# Mutating a minibinder against a rust fungus RNase H-like domain

One phenylalanine of the target does double duty at this site: its backbone pairs with the binder's strand, while its ring meets the end of the binder's third helix. The target is a reverse transcriptase RNase H-like domain-containing protein from *Austropuccinia psidii* MF-1, and the binder has 66 residues. All structures and binding outcomes here are computed predictions, not assay measurements.

Target sequence: MPDWNIPFKLYIDACGDGLGAALHQVQIIDDKPTEGPVCYISRQIKPTEARYGASQMECLCLVWALEKLHYYLDGSVFEVITDCTAVKSLLNMKNPNRHMLRWQIAIQ

Starting binder: QEEEEAKERRRKLLEEPFSEEDKAFIRSFAEDEDDEAGLALGTNLVLFMRMLKAYGPNARLVFVDN

This is the structural model for those sequences.
């Protein structure tokens, strides 16, 4: 069960035939931080999506997951955790208007 | 009711026309005007950014190295 006072972590996984997303939280159990699942969602790719490359599939998955998990994410604190190289290129842009929003994005 | 309002908010953001800054960003992922895969990638990144903005300042993006 989710604790609505604790931040969520959103992970995505796109593969050749499907999109997947896992929503997690870190809760304190017996005085130890413990990461556990809240929700998993998935769907099959559509025929028009079958020609997408890996980066395109990962970005599609991110957009899809943010739409599908709105019930949990709206009004909540959450982190989108990704290793998508296309997303990394966003962080290296010199466009300050887009980078102002990204200042709230943590880079590891 | 809140779900329907949230869906409408997302729909409006996704239908918002691309600015000249957005278009330039999108084109930076394409090798030329005919690079549909690159344009699609840039487009989805713009939409991703719009959705994060719609969620507000409590949404964070964390990039992890492999």
């Amino acid at each position: 069960m989710p604790d609505w006072n604790i931040p969520f972590k959103l992970y995505i996984d796109a593969c050749g035939d499907g999109l997947g997303a896992a929503l997690h939280q870190v809760q304190i159990i017996d005085d130890k931080p413990t990461e556990g699942p809240v929700c998993y969602i998935s769907r099959q790719i559509k025929p028009t999506e079958a020609r997408y490359g890996a980066s395109q599939m990962e970005c599609l998955c991110l957009v899809w997951a943010l739409e599908k998990l709105h019930y949990y994410l709206d009004g909540s604190v959450f982190e989108v955790i990704t290793d998508c190289t296309a997303v990394k290129s966003l962080l290296n842009m010199k466009n300050p208007n887009r980078h102002m929003l990204r200042w709230q994005i943590a880079i590891q | 009711q809140e779900e329907e309002e949230a869906k409408e908010r997302r729909r409006k953001l996704l239908e918002e026309p691309f600015s000249e800054e957005d278009k330039a960003f999108i084109r930076s992922f394409a090798e030329d005007e005919d690079d549909e895969a690159g344009l699609a990638l840039g487009t989805n990144l713009v939409l991703f950014m719009r959705m994060l903005k719609a969620y507000g300042p409590n949404a964070r993006l964390v990039f992890v190295d492999n």

That phenylalanine is Phe78. Binder residues 58 to 64 pair with target residues 78 to 82, while binder helix 3 covers the target's Cys59, Leu62, Val63, Leu66, Ala86 and Leu90. Each variant is made from the running best and compared with it.

## Ala37 to Phe, Phe48 to Leu, Phe63 to Leu

With these mutations, predicted affinity decreases. Binder Phe48 starts against target Leu62 and Leu66, binder Phe63 lies along target Thr82, Asp83, Cys84 and Lys88, and binder Ala37 grazes target Gln56. The variant cannot be placed reliably, leaving the cause unresolved.

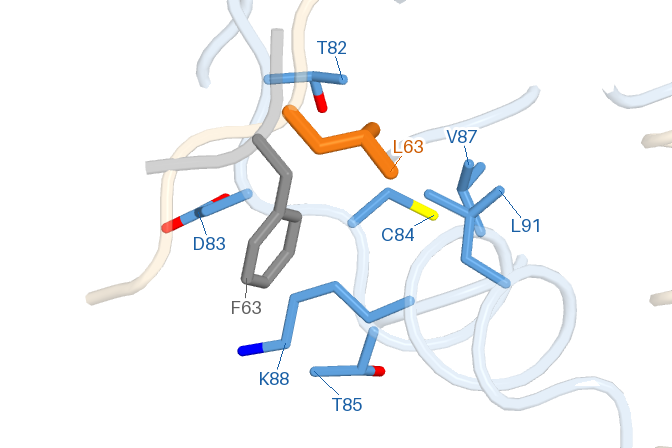
Phe63 to Leu, with the old side chain gray, the new one orange, and target residues including Asp83 and Lys88 blue. Dashes in these pictures mark polar contacts in a single prediction; the discussion ignores those that don't recur across predictions.

## Ala6 to Tyr, Leu45 to Phe, Leu61 to Trp

Predicted affinity decreases sharply. Binder Ala6 has no stable partner, but Leu45 fits against target Cys59, Ala86 and Leu90, and Leu61 against target Val80 and Val87. Aromatic rings may overfill these spaces, though there is no trustworthy pose to check.

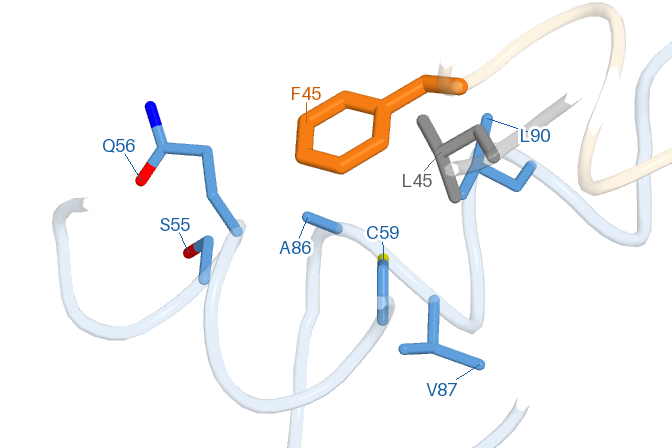
Leu45 to Phe beside target Cys59, Ala86 and Leu90.

## Ala6 to Ser, Glu21 to His

This pair leaves predicted affinity about level, and the starting design stays. The serine only brushes target His70, while the histidine gives up glutamate's marginal contact with target Asn97 and Arg98. Little is exchanged at either position.

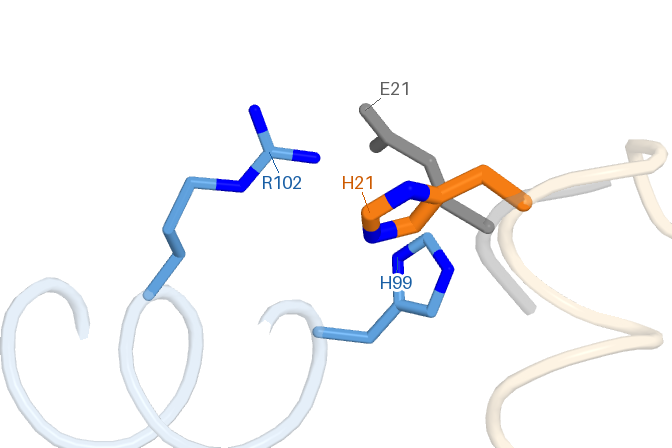
Glu21 to His near target His99 and Arg102, with the old binder superposed on the new pose.

## Lys53 to Glu

Predicted affinity increases, and Glu53 enters the running best. The lysine has no lasting contact, whereas glutamate forms a salt bridge with target Arg102 and both hydrogen-bonds to and rests against target Trp103. Reversing the charge probably turns an unfavorable neighbor, the arginine, into a partner.

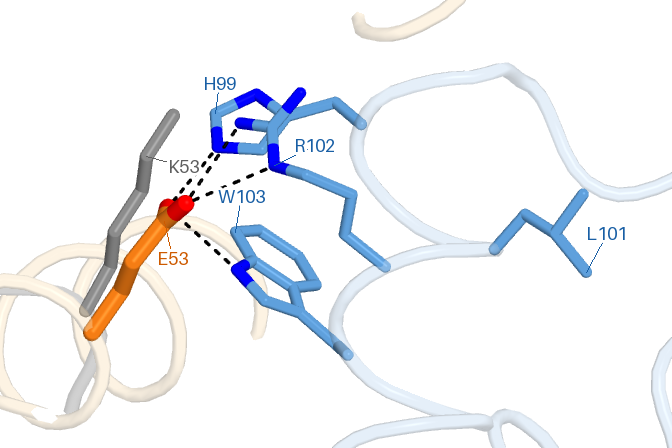
Lys53 to Glu beside target Arg102 and Trp103.

## Met51 to Ala, Leu52 to Glu

Here predicted affinity decreases greatly. Binder Met51 covers target Val63, Leu66 and Glu67, and binder Leu52 meets target Phe78. No dependable pose emerges. Stripping nonpolar surface and placing a carboxylate in a hydrophobic patch are both plausible costs.

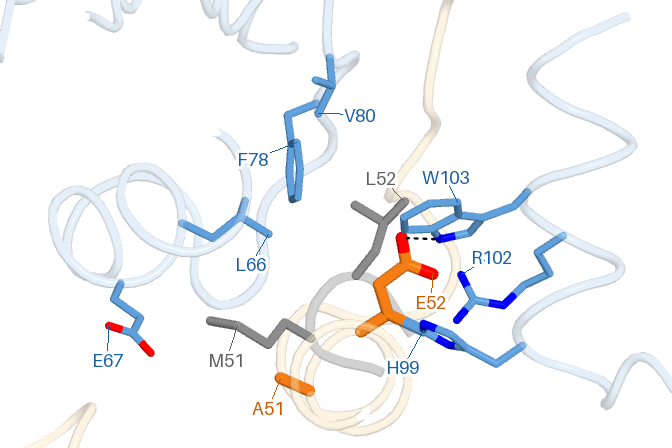
Leu52 to Glu and Met51 to Ala near target Leu66, Glu67 and Phe78.

## Asn44 to Leu

The result is a large decrease in predicted affinity. The asparagine sits against target Cys59, and the leucine variant has no reliable placement. Leucine looks chemically reasonable beside a cysteine, so the contacts do not explain the loss.

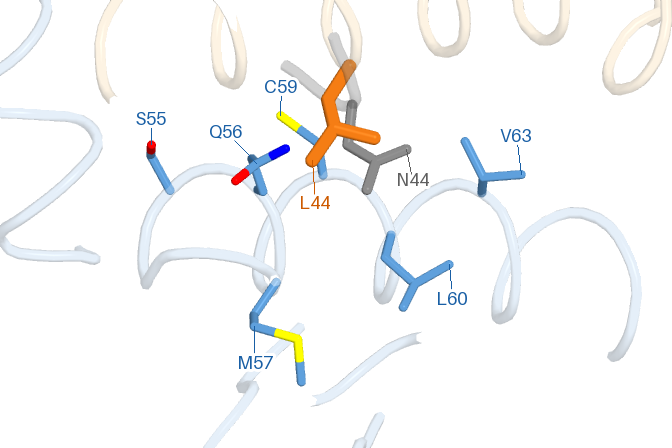
Asn44 to Leu near target Gln56, Cys59 and Leu60.

## Ala40 to Val, Asn44 to Leu

Together these increase predicted affinity, and both are kept. Valine retains alanine's contact with target Tyr52 and adds Gln56. Leucine reaches beyond target Cys59 to Gln56 and Leu60. Only the valine distinguishes this variant from the previous one, so Leu44 depends on its neighbor a helical turn away, perhaps because they form a continuous packing surface. Val40 alone is untested.

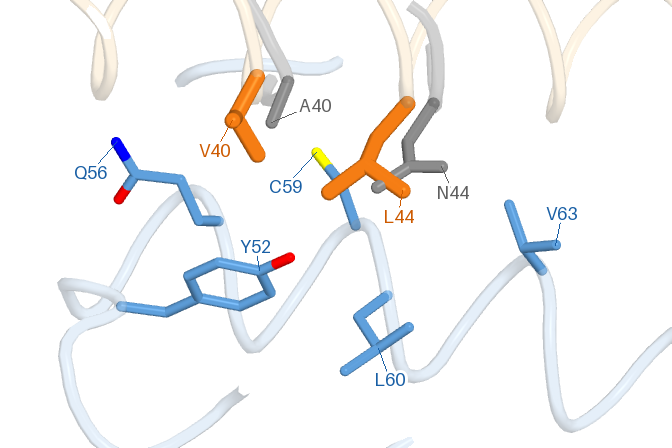
Asn44 to Leu and Ala40 to Val with target Tyr52, Gln56, Cys59 and Leu60.

## Lys7 to Arg, Val40 to Leu, Leu44 to Val

Predicted affinity decreases steeply. Binder Lys7 has no regular partner, while the exchanged pair covers target Tyr52, Gln56, Cys59 and Leu60. Swapping them preserves hydrophobicity, which suggests that shape matters, but the pose is uncertain and the arginine cannot be excluded.

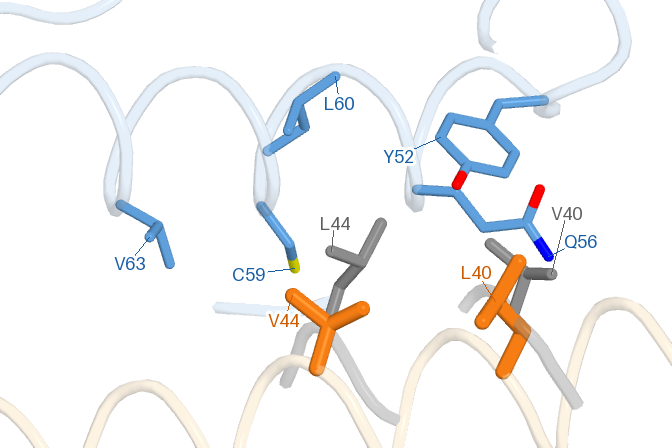
Leu44 to Val and Val40 to Leu near target Tyr52, Gln56 and Leu60.

## Phe48 to Leu

Predicted affinity is essentially unchanged, so Phe48 stays. Leucine keeps target Leu62 and Val87 and trades Leu66 for Leu90. This hydrophobic pocket apparently accepts an aliphatic side chain about as readily as a ring.

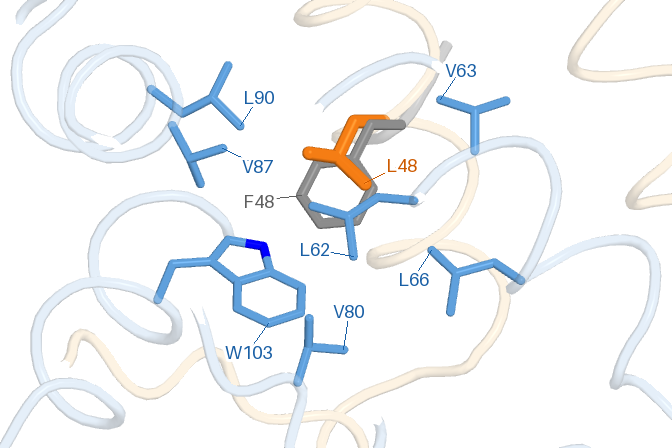
Phe48 to Leu among target Leu62, Leu66, Val87 and Leu90.

## Leu45 to Met, Ala59 to Leu, Leu61 to Ile

This combination strongly decreases predicted affinity. Binder Met45 loses target Cys59, while binder Leu59 adds target Val80 to Phe78. Binder Ile61 keeps target Val87 but loses Val80, Trp103 and a backbone hydrogen bond to Gln104. Binder Leu52 also leaves target Leu66. Reshaping the strand's side chains may unsettle the adjacent helix, although no mutation is isolated.

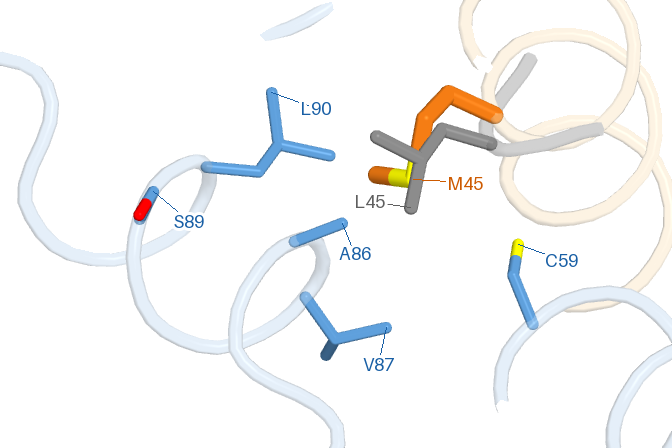
Leu45 to Met with target Cys59, Ala86, Val87 and Leu90.

## Leu47 to Ala, Phe63 to Tyr

Predicted affinity holds roughly steady, and neither mutation is kept. Alanine nearly lets go of target Val63. Tyrosine retains target Asp83 and Lys88 and gains Val87, but sheds other contacts, including backbone hydrogen bonds. Binder Val64 picks up target Ile81 and Asp83, possibly compensating.

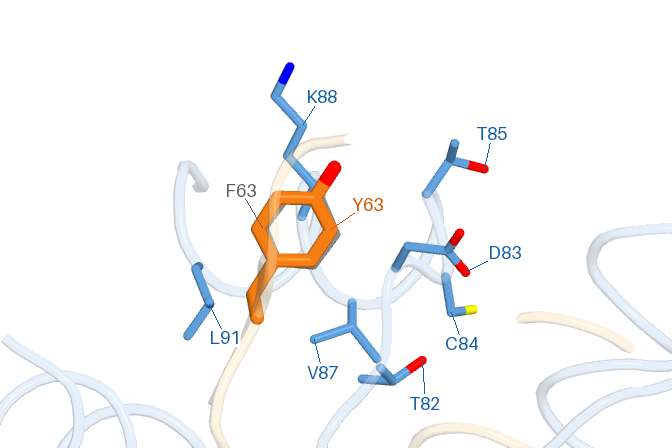
Phe63 to Tyr beside target Asp83, Val87 and Lys88.

## Asp65 to Trp

A sharp decrease in predicted affinity follows. The aspartate forms a salt bridge with target Lys88, which tryptophan cannot do. Lost charge pairing or added bulk could be responsible, but the variant's binding mode is unresolved.

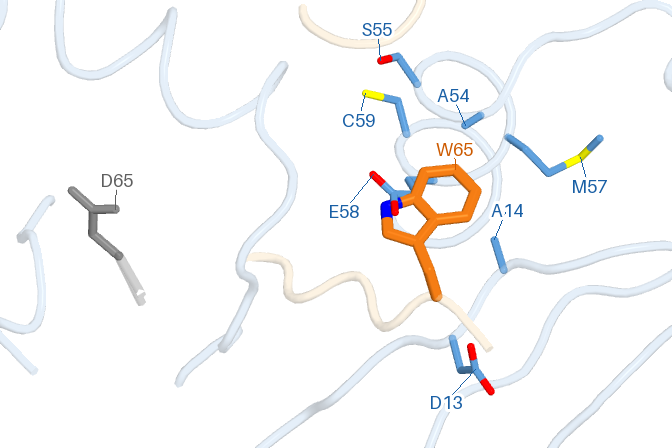
Asp65 to Trp, with the variant superposed on the earlier design's pose, near target Asp13, Ser55 and Glu58.

## Leu41 to Met, Leu52 to Met

With both methionines, predicted affinity decreases. Position 41 keeps target Ser55, Gln56, Cys59 and Ala86. Position 52 keeps target Leu66 but exchanges Trp103 for Val80, and binder Phe25 loses target Met93. The more flexible side chains may cost more to order without packing any better.

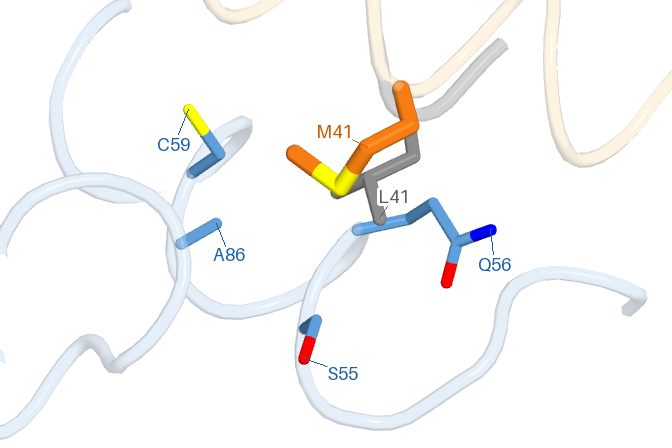
Leu41 to Met among target Ser55, Gln56, Cys59 and Ala86.

## Asp22 to Glu, Met51 to Leu

Predicted affinity increases, making this the running best. The longer Glu22 just reaches target His99, and Leu51 covers the same target residues as methionine: Val63, Leu66 and Glu67. Binder Val64 gains target Ile81 and Asp83. Extra reach or a less flexible hydrophobe could help, but their effects cannot be separated.

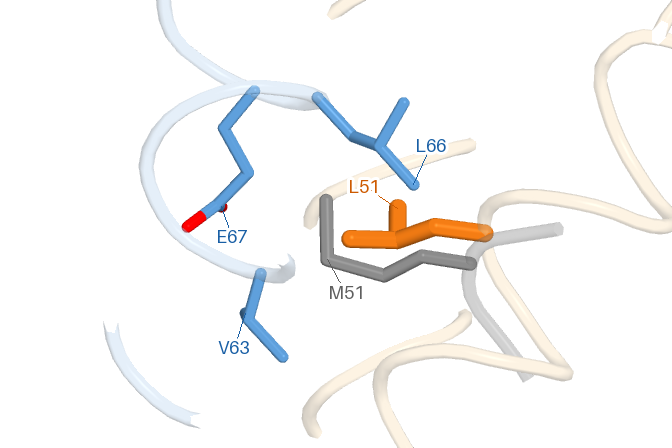
Met51 to Leu against target Val63, Leu66 and Glu67.

## Phe63 to Tyr

Predicted affinity scarcely moves, and the running best stands. The ring stays on target Asp83 and Lys88, leaving Cys84 for Val87 and Leu91. This partly polar surface seems to accommodate the hydroxyl without rewarding it.

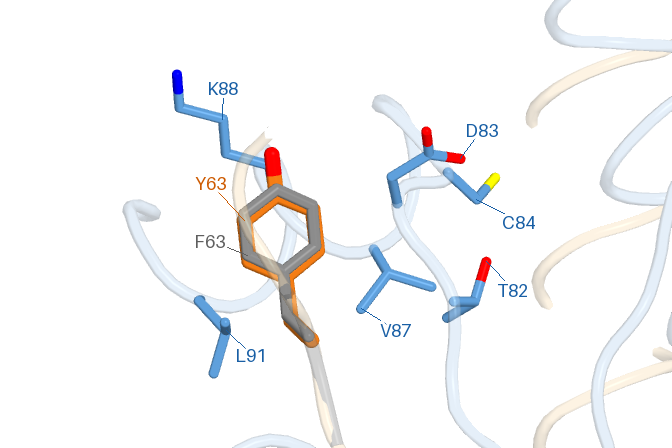
Phe63 to Tyr with target Asp83, Val87, Lys88 and Leu91.

## Leu13 to Ala, Thr43 to Ser, Phe63 to Tyr

Predicted affinity increases greatly, and all three are carried forward. Tyrosine again trades target Cys84 for Val87, while positions 13 and 43 have no persistent target contact before or after. Elsewhere, binder Arg10 exchanges a hydrogen bond to target His70 for a salt bridge with Asp74, binder Glu22 settles against target His99, and binder Glu53 regains its hydrogen bond to target Trp103.

Tyrosine alone is neutral in this background, so the gain appears to need at least one of the smaller side chains. They may let the helices settle differently, but their own contacts offer no explanation.

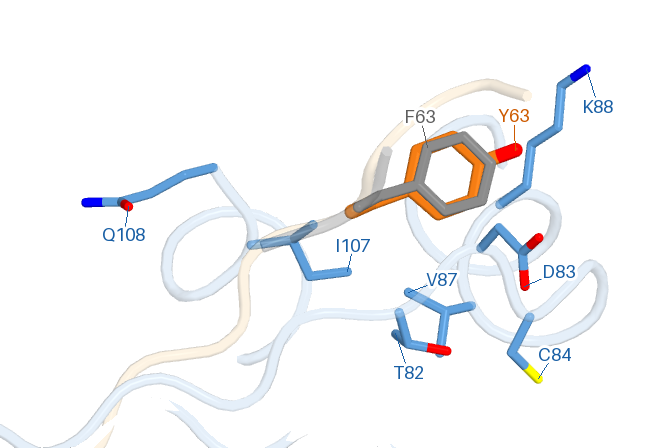
Phe63 to Tyr near target Asp83, Val87, Lys88 and Ile107.

## Glu22 to Asp, Ala59 to Gly

Shortening these residues decreases predicted affinity substantially. Aspartate falls short of target His99, glycine hardly meets target Phe78, and binder Glu53 loses its salt bridge to target Arg102. Glycine may also loosen the strand, though either mutation could contribute.

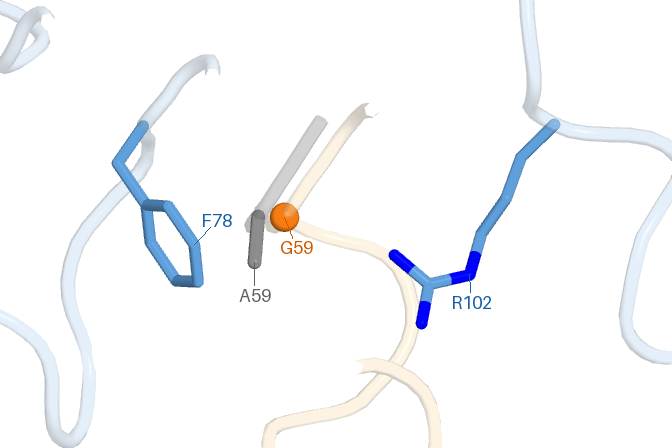
Ala59 to Gly with target Phe78 and Arg102.

## Glu53 to Asp, Arg60 to Leu

Predicted affinity decreases. Aspartate lies against target His99, giving up glutamate's interactions with Arg102 and Trp103. Leucine preserves the backbone pairing with target Phe78 and Val80 and adds packing against Glu79 and Ala106. Insufficient reach at position 53 is a plausible reading, although that mutation is not tested alone.

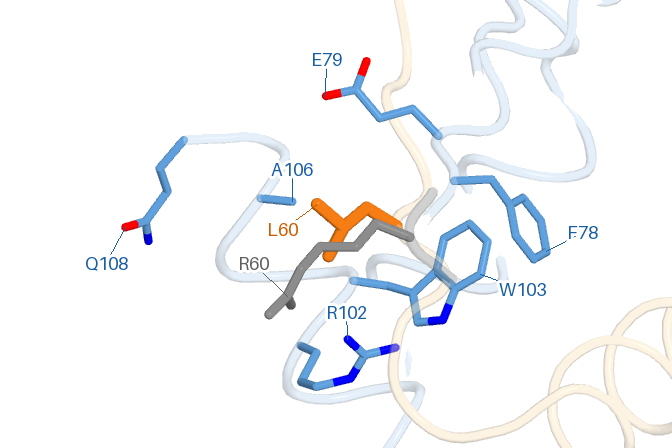
Arg60 to Leu beside target Phe78, Glu79 and Ala106.

## Ala37 to Asp, Phe48 to Leu, Leu61 to Ile

For this variant, predicted affinity decreases. Aspartate gains a salt bridge with target Arg51, but Leu48 loses target Leu66 and Val80. Ile61 only skims target Val80, Val87 and Ile107 and loses the backbone hydrogen bond to Gln108. Both variants containing Ile61 fare worse, hinting that branching near the backbone fits poorly, though both carry other mutations.

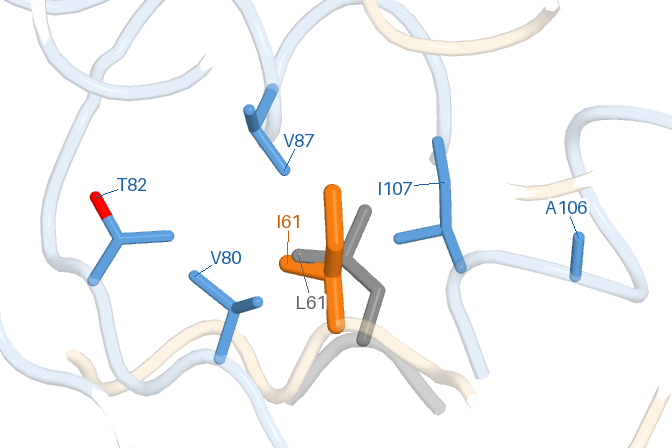
Leu61 to Ile among target Val80, Val87 and Ile107.

## The final design and what the target favors

The overall best is the Leu13 to Ala, Thr43 to Ser, Phe63 to Tyr variant, which inherits Glu22, Val40, Leu44, Leu51 and Glu53. Its predicted affinity is far above the starting design's, and its interface is modelled with confidence.

Final binder: QEEEEAKERRRKALEEPFSEEEKAFIRSFAEDEDDEAGLVLGSLLVLFMRLLEAYGPNARLVYVDN

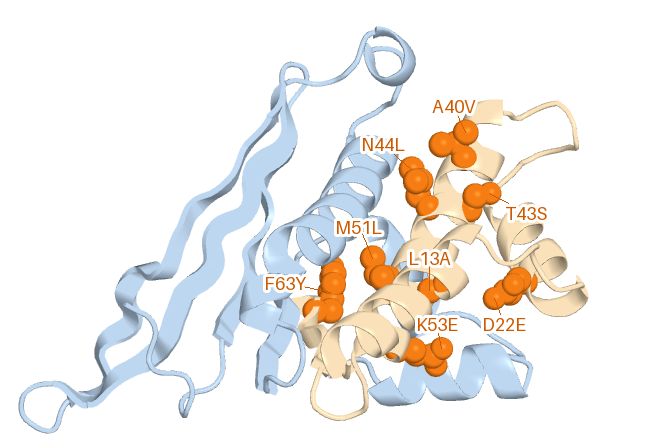
The final complex, with the target pale blue, the binder pale orange, and side chains that differ from the start as orange spheres.

The predictions favor a closely fitted hydrophobic helix beside a paired strand. On the helix, binder Val40, Leu41 and Leu44 gather around target Gln56, with Leu44 favored only alongside Val40. Binder Phe48, Leu51, Leu52 and Tyr55 surround target Leu66, and leucine can be tolerated at 48. The strand pairs with target Phe78, Val80 and Thr82, and fares best with alanine at 59, leucine at 61 and an aromatic ring at 63.

At the rim, the predictions favor acidic side chains with enough reach: most clearly Glu53 toward target Arg102 and Trp103, and more tentatively Glu22 toward target His99. They also favor aspartate over tryptophan at 65. Combined mutations give less certain grounds to avoid aromatics at 45 and 61, charge at 52, glycine at 59, isoleucine at 61 and shorter acids at 22 and 53.